Recognition of a PapB/FocB family regulator by a nanobody

The target, a PapB/FocB family transcriptional regulator of fimbrial expression from Enterobacteriaceae: MLEYYIKSLAKSIERNNIDNIGNTHFWLLIELSGIRSDKVIMSLHDHLVDGMSKKHACKKNDVSMSYFSLSLKKLLHAHNISKLISKYYKYSFHE

The starting nanobody: DVQLQASGGGSVQAGGSLRLSCVASQNLSRATTFGWYRQVPGSQRERVALIYLRRTFYAGSVEGRFTISRDNAKNSIYLQMNNLKPEDSAVYYCRASLDESYWGQGTQVTVSS

The predicted pose of the binder on its target:
């Protein structure tokens, strides 16, 4: 029972929706993540918003794959924290 | 549902300038992101410039020569293109994005030597 719960939670965490985000969602995550490099931001936008492969997005924007990967992890972290925080704003949409 | 109309293309000699305009059918105040893209026949459409709120981004090949701007009162997006090169010849498309993206019809830019 406990082991199943832990495995289920791990699968839920792995099921990130970041690879299918819209444009406004992307920019909100950029704001939260603190990513500042123009080249990196454009490479992430090409990949996550426009569906370009990681390799092509990195080559197009002159960004190393390693720097891209680190930055994508920052964005994913912001995404996951935002999902957890969202419950605290359920009633604020009326504002 | 936004309709975009791009204009201002034409023929110009290398070193010249053109100003592209993109007029929206609806108020763009809710869109956060605007861009200009270009396409050469047989190639994929590529980003030339993008503006997110007040922050601008440019392809390396056009940085320092092109300027993207927005005029909310005229519901318009512009691309000022200076010191044009033959390599800049393409069909240029404007883009406006909320969650979804809306594309303008292309306008041809031809730069001769």
């Amino acid at each position: 029972m406990l082991e199943y719960y832990i495995k289920s939670l791990a699968k839920s965490i792995e099921r990130n929706n970041i690879d299918n985000i819209g444009n406004t969602h992307f920019w909100l995550l950029i704001e939260l993540s603190g990513i500042r490099s123009d080249k990196v931001i454009m490479s992430l936008h090409d990949h996550l918003v426009d569906g370009m492969s990681k390799k092509h997005a990195c080559k197009k924007n002159d960004v190393s794959m390693s720097y891209f990967s680190l930055s994508l992890k920052k964005l994913l972290h912001a995404h996951n924290i935002s999902k957890l925080i969202s419950k605290y704003y359920k009633y604020s949409f009326h504002e | 549902d936004v309709q975009l109309q791009a204009s201002g293309g034409g023929s110009v000699q290398a070193g010249g300038s053109l100003r592209l305009s993109c007029v929206a059918s609806q108020n763009l105040s809710r869109a956060t992101t605007f861009g200009w893209y270009r396409q050469v026949p047989g190639s994929q459409r590529e980003r030339v410039a993008l503006i997110y709120l007040r922050r601008t981004f440019y392809a390396g090949s056009v940085e320092g020569r092109f300027t993207i701007s927005r005029d909310n009162a005229k519901n318009s997006i512009y691309l000022q293109m200076n010191n044009l090169k033959p390599e800049d010849s393409a069909v240029y498309y404007c883009r406006a994005s909320l969650d979804e993206s809306y594309w303008g019809q292309g306008t041809q830019v031809t730069v001769s030597s």

The site is mostly helical. Target Trp27, Ile41 and Met42 form a hydrophobic patch, accompanied by polar Asn23 and Thr24 and acidic Asp38, Asp46 and Asp50. Numbering is sequential along each chain and follows no antibody scheme.

All structures and effects on binding are computed, and none has been tested experimentally. Each mutant is made from, and compared with, the best nanobody so far, called the working design.

1. With phenylalanine 57 to histidine, leucine 98 to isoleucine and aspartate 99 to lysine, the modelled interface is likely far worse than the working design's. Binder Phe57, in CDR2, normally lies against target Trp27, Asp38, Ile41 and Met42. Polar histidine may suit that patch poorly, but the mutant has no reliable pose from which to judge.

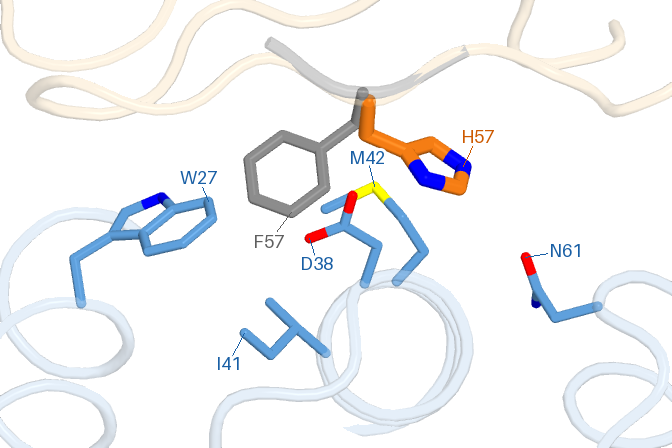
Phenylalanine 57 to histidine, overlaid on the earlier pose, with the old side chain gray, the new orange, and target Trp27, Asp38, Ile41 and Met42 blue. Dashes in these pictures mark polar contacts in a single prediction; the discussion ignores those that don't recur across predictions.

2. Threonine 56 to glycine with leucine 98 to asparagine is computed to bind more tightly. Binder position 56 only grazes target Asp38 either way, while position 98, in CDR3, loses backbone hydrogen bonds to target Asn23 and Thr24. The contacts do not explain the gain. Both mutations enter the working design.

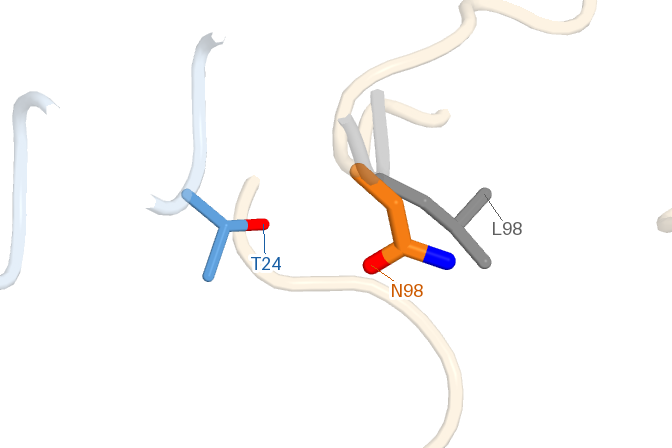
Leucine 98 to asparagine beside target Thr24.

3. Prediction places asparagine 98 to glycine with aspartate 99 to glycine below the working design. The binder gains a Gly98 backbone bond to target Thr24 and an Arg95 salt bridge to target Asp50, but loses Asp99's hydrogen bond to the Thr24 backbone. That loss, or the flexibility of consecutive glycines, may outweigh the gains.

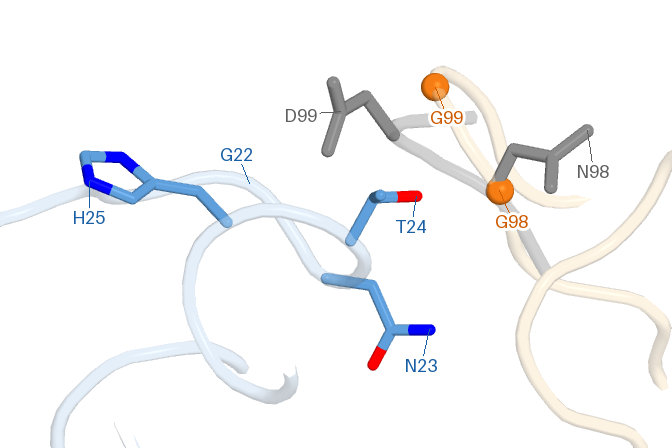
Asparagine 98 and aspartate 99 to glycine near target Asn23 and Thr24.

4. Under phenylalanine 57 to tyrosine and arginine 95 to asparagine, predicted affinity falls. Binder Tyr57 keeps the same packing partners, whereas the shorter Asn95 loses even a glancing contact with target Asp50. Burying a hydroxyl or removing a positive charge near an acid could each be costly.

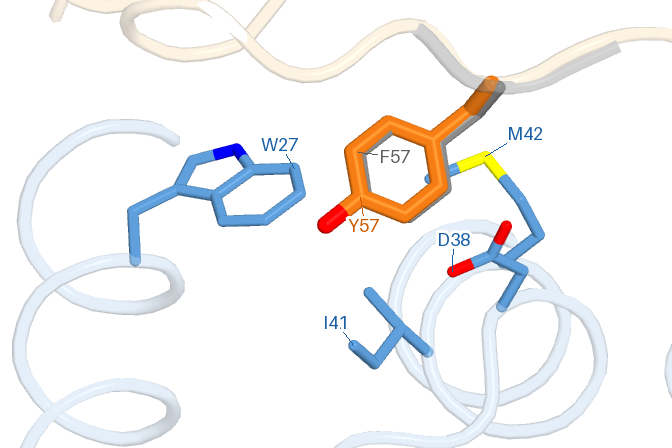
Phenylalanine 57 to tyrosine among target Trp27, Asp38, Ile41 and Met42.

5. Arginine 55 to histidine with aspartate 99 to glutamine is expected to weaken affinity greatly. Binder Arg55, in CDR2, forms a salt bridge with target Asp38 and a hydrogen bond to the backbone of target Arg36. Shorter, mostly neutral histidine probably cannot replace it, although the mutant cannot be placed with confidence.

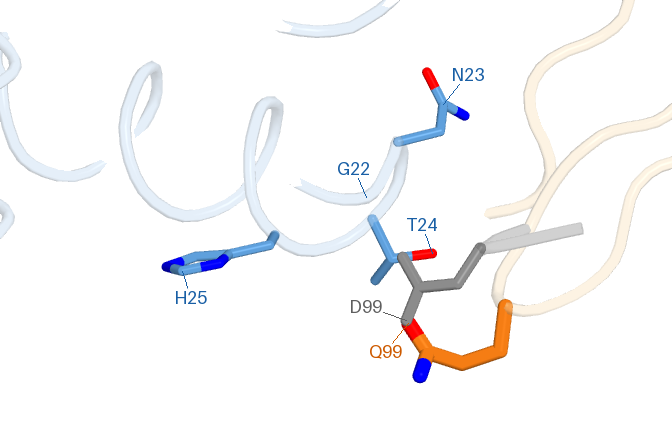
Aspartate 99 to glutamine, overlaid on the earlier pose near target Asn23 and Thr24.

6. For threonine 33 to serine, arginine 55 to aspartate and aspartate 99 to tryptophan, the computed interface is likely much poorer. No dependable pose emerges. Binder Asp55 could repel target Asp38, but disturbing binder Thr33 at target Asn23 and Trp27, or binder Asp99 at target Thr24, may also contribute.

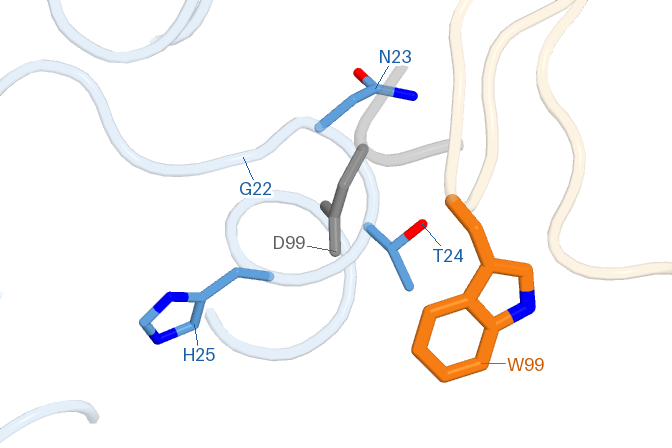
Aspartate 99 to tryptophan, overlaid on the earlier pose near target Asn23 and Thr24.

7. Alanine 31 to aspartate with asparagine 98 to glycine gives weaker computed binding. In the binder, Asp31 now brushes target Thr24 and the Gly98 backbone bonds to it, but Thr32 and Thr33 of CDR1 stop packing against target Trp27. With other contacts gained, the cause is unclear.

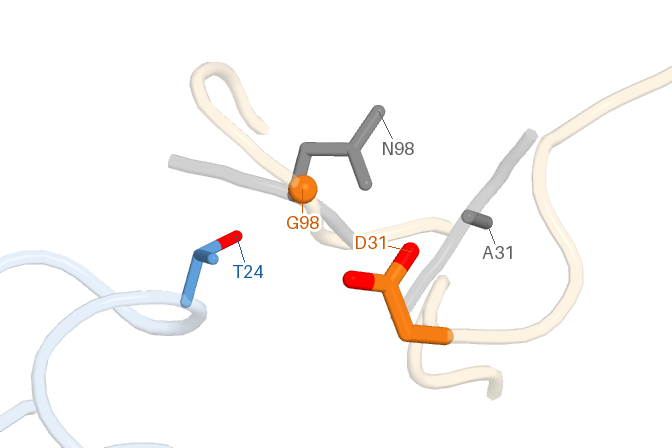
Alanine 31 to aspartate and asparagine 98 to glycine around target Thr24.

8. Alanine 31 to isoleucine with tyrosine 52 to histidine is predicted to rank above the working design. Binder position 31 makes no lasting contact either way. His52, in CDR2, stays against target Trp27 but gives up tyrosine's hydrogen bond to target Glu31. Binder Arg47, Leu50 and Arg95 regain target Asn61, Met42 and Asp50 respectively, suggesting a better overall seating. Both mutations are kept.

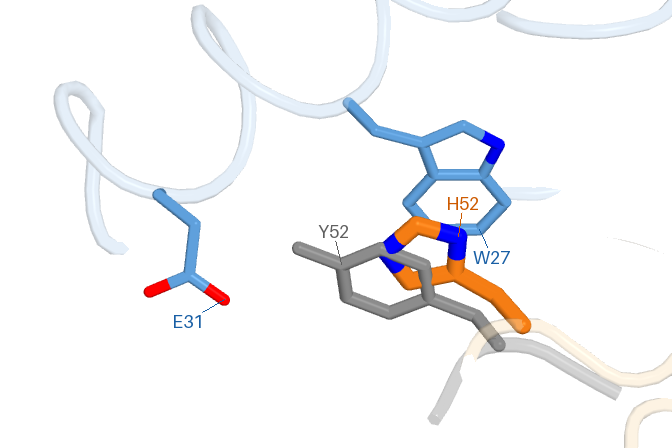
Tyrosine 52 to histidine beside target Trp27 and Glu31.

9. Under histidine 52 to tyrosine and phenylalanine 57 to isoleucine, modelled affinity drops sharply. Binder Tyr52 recovers its bond to target Glu31, but Ile57 loses target Trp27 and Ile41. A branched side chain apparently covers the patch less well than a flat ring, though the reversion may share responsibility.

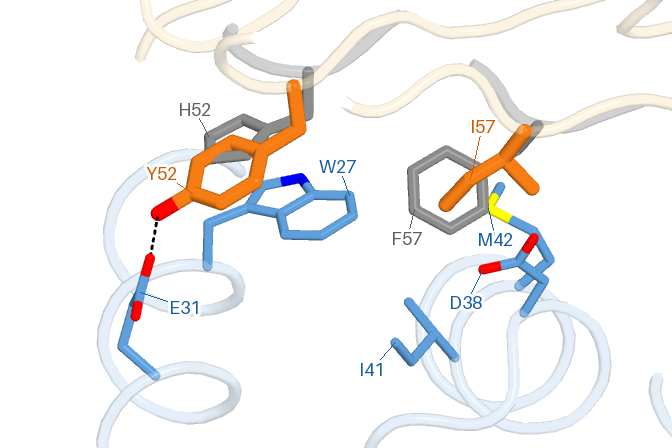
Histidine 52 to tyrosine and phenylalanine 57 to isoleucine with target Trp27, Glu31, Ile41 and Met42.

10. Phenylalanine 34 to valine, glycine 56 to proline and serine 101 to threonine together improve predicted affinity. None of these positions engages the target firmly, before or after. Instead, the binder's framework adds a hydrogen bond from Tyr37 to target Asp50 and a salt bridge from Glu46 to target Lys60, while binder Leu50 leaves target Trp27 and Met42. The effect seems indirect, perhaps involving a stiffer CDR2. All three mutations are carried forward.

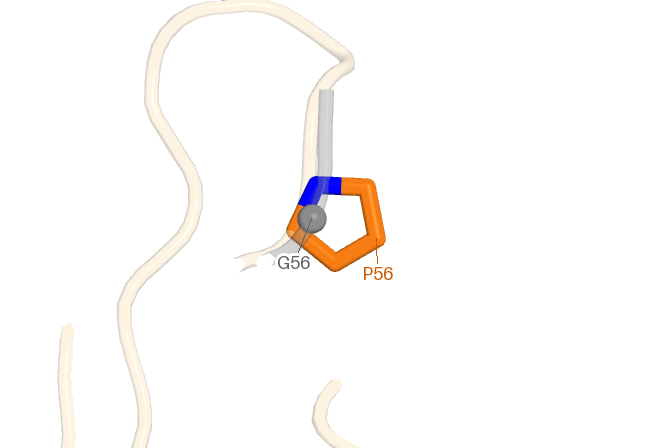
Glycine 56 to proline, with no target residue near enough to draw.

11. With leucine 50 to valine and arginine 55 to histidine, the modelled interface is likely far worse. The mutant's placement is uncertain. Replacing binder Arg55 again threatens the salt bridge to target Asp38, and valine may fall short of target His45, where leucine rests.

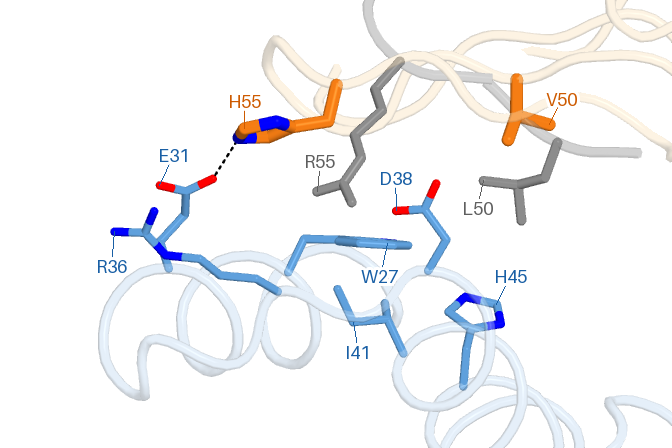
Leucine 50 to valine and arginine 55 to histidine with target Arg36, Asp38 and His45.

12. Threonine 33 to isoleucine with histidine 52 to asparagine is computed to bind much more weakly. Binder Ile33 packs more widely but lacks the hydroxyl for target Asn23, while Asn52 still meets target Trp27. The framework also loses its links to target Lys60 and Asn61, so the new contacts may not repay the lost polar bonds.

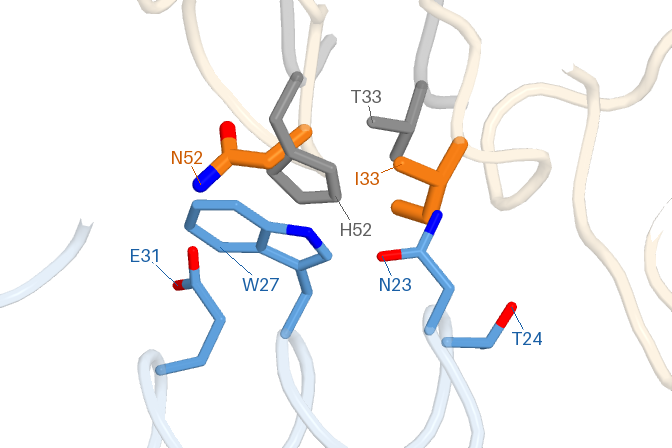
Threonine 33 to isoleucine and histidine 52 to asparagine with target Asn23, Thr24 and Trp27.

13. Prediction puts phenylalanine 57 to tryptophan, arginine 95 to tyrosine and aspartate 99 to phenylalanine far below the working design. No trustworthy pose results. Tryptophan may crowd the hydrophobic patch, and the other rings replace a salt bridge to target Asp50 and a side-chain hydrogen bond to target Thr24.

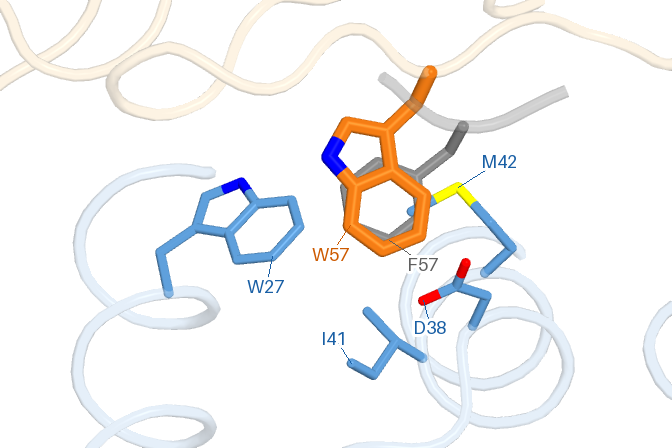
Phenylalanine 57 to tryptophan among target Trp27, Asp38, Ile41 and Met42.

14. Under arginine 55 to leucine and asparagine 98 to arginine, expected affinity declines. Binder Leu55 loses both target Arg36 and Asp38, whereas Arg98 preserves backbone bonding to target Thr24. The missing salt bridge is a plausible cause, although neighbouring CDR3 residues also lose backbone bonds.

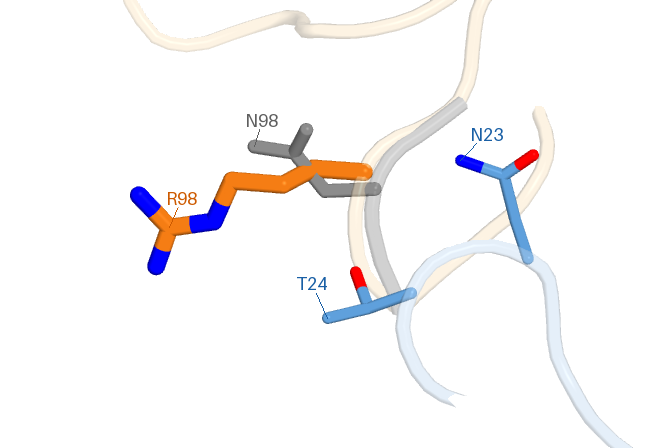
Asparagine 98 to arginine beside target Asn23 and Thr24.

15. Threonine 33 to phenylalanine with phenylalanine 57 to histidine greatly weakens predicted affinity. The binding geometry is unresolved. A bulky ring replaces the binder's hydroxyl at target Asn23 and a polar ring faces the hydrophobic patch, and either could be disruptive.

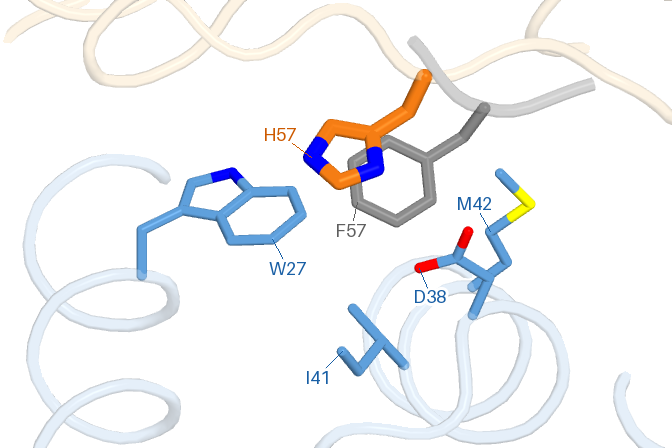
Phenylalanine 57 to histidine among target Trp27, Asp38, Ile41 and Met42.

16. For isoleucine 31 to serine with asparagine 98 to glycine, the modelled interface is likely about equal to the working design's. Binder position 31 still has no stable partner, and Gly98 bonds to target Thr24 through its backbone, which may explain the tolerance here. Neither mutation is retained.

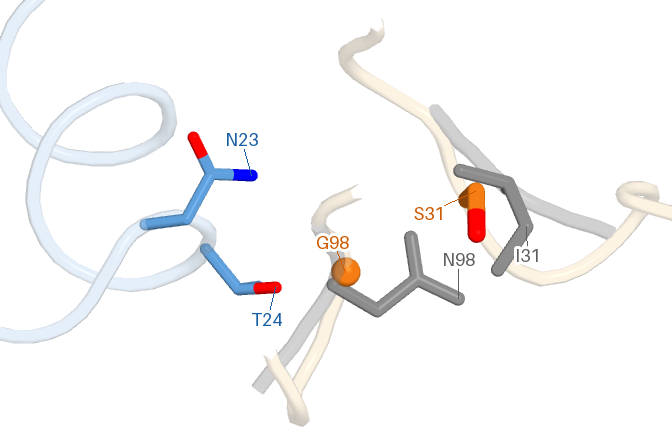
Isoleucine 31 to serine and asparagine 98 to glycine with target Asn23 and Thr24.

17. Threonine 33 to aspartate with leucine 50 to phenylalanine gives far weaker computed binding. Binder Asp33 keeps a hydrogen bond to target Asn23 and adds one to Trp27, while binder position 50 shifts from target His45 to Trp27. Partly burying a charge, or losing framework contacts with target Asp50 and Lys60, may be the cost.

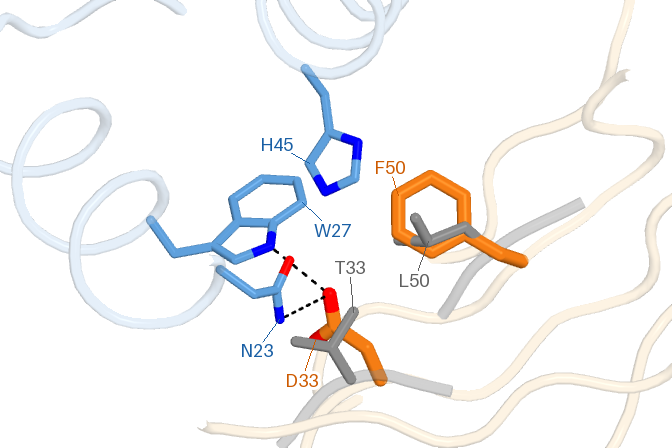
Threonine 33 to aspartate and leucine 50 to phenylalanine with target Asn23, Trp27 and His45.

The best design is mutant 10, predicted to bind far better than the start. It carries Ile31, Val34, His52, Pro56, Asn98 and Thr101, and its interface is modelled with confidence.

Its sequence: DVQLQASGGGSVQAGGSLRLSCVASQNLSRITTVGWYRQVPGSQRERVALIHLRRPFYAGSVEGRFTISRDNAKNSIYLQMNNLKPEDSAVYYCRASNDETYWGQGTQVTVSS

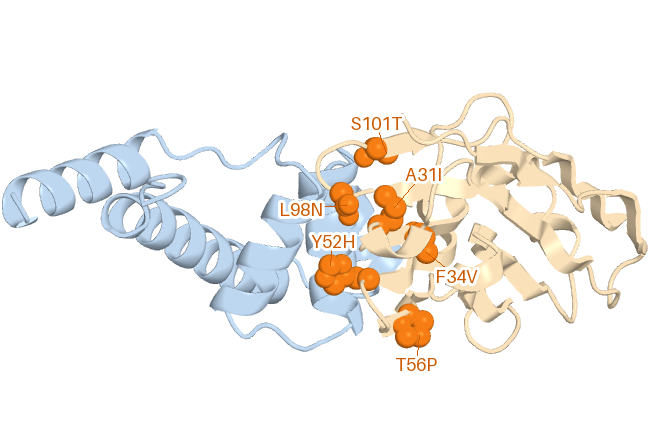
The final complex, with the target pale blue, the binder pale orange and side chains that differ from the start as orange spheres.

The predictions favor a binder with phenylalanine at position 57, covering target Trp27, Ile41 and Met42, and arginine at 55, reaching target Asp38 and the Arg36 backbone. They also favor small, neutral threonine at 33 for target Asn23 and arginine at 95 for target Asp50. Every mutant that alters one of these positions fares worse, although no mutation is tested alone.

Around this core, the favored binder sets His52 against target Trp27 and holds target Asn23 and Thr24 with its CDR3 backbone and the Asp99 side chain. Its framework residues Tyr37, Glu46 and Arg47 pair with target Asp50, Lys60 and Asp46 respectively. Binder positions 31, 56 and 98 appear to leave room for variation. The predictions argue against removing the positive charge at 55 or 95, changing ring size or polarity at 57, adding bulk or charge at 33, and replacing the aspartate at 99.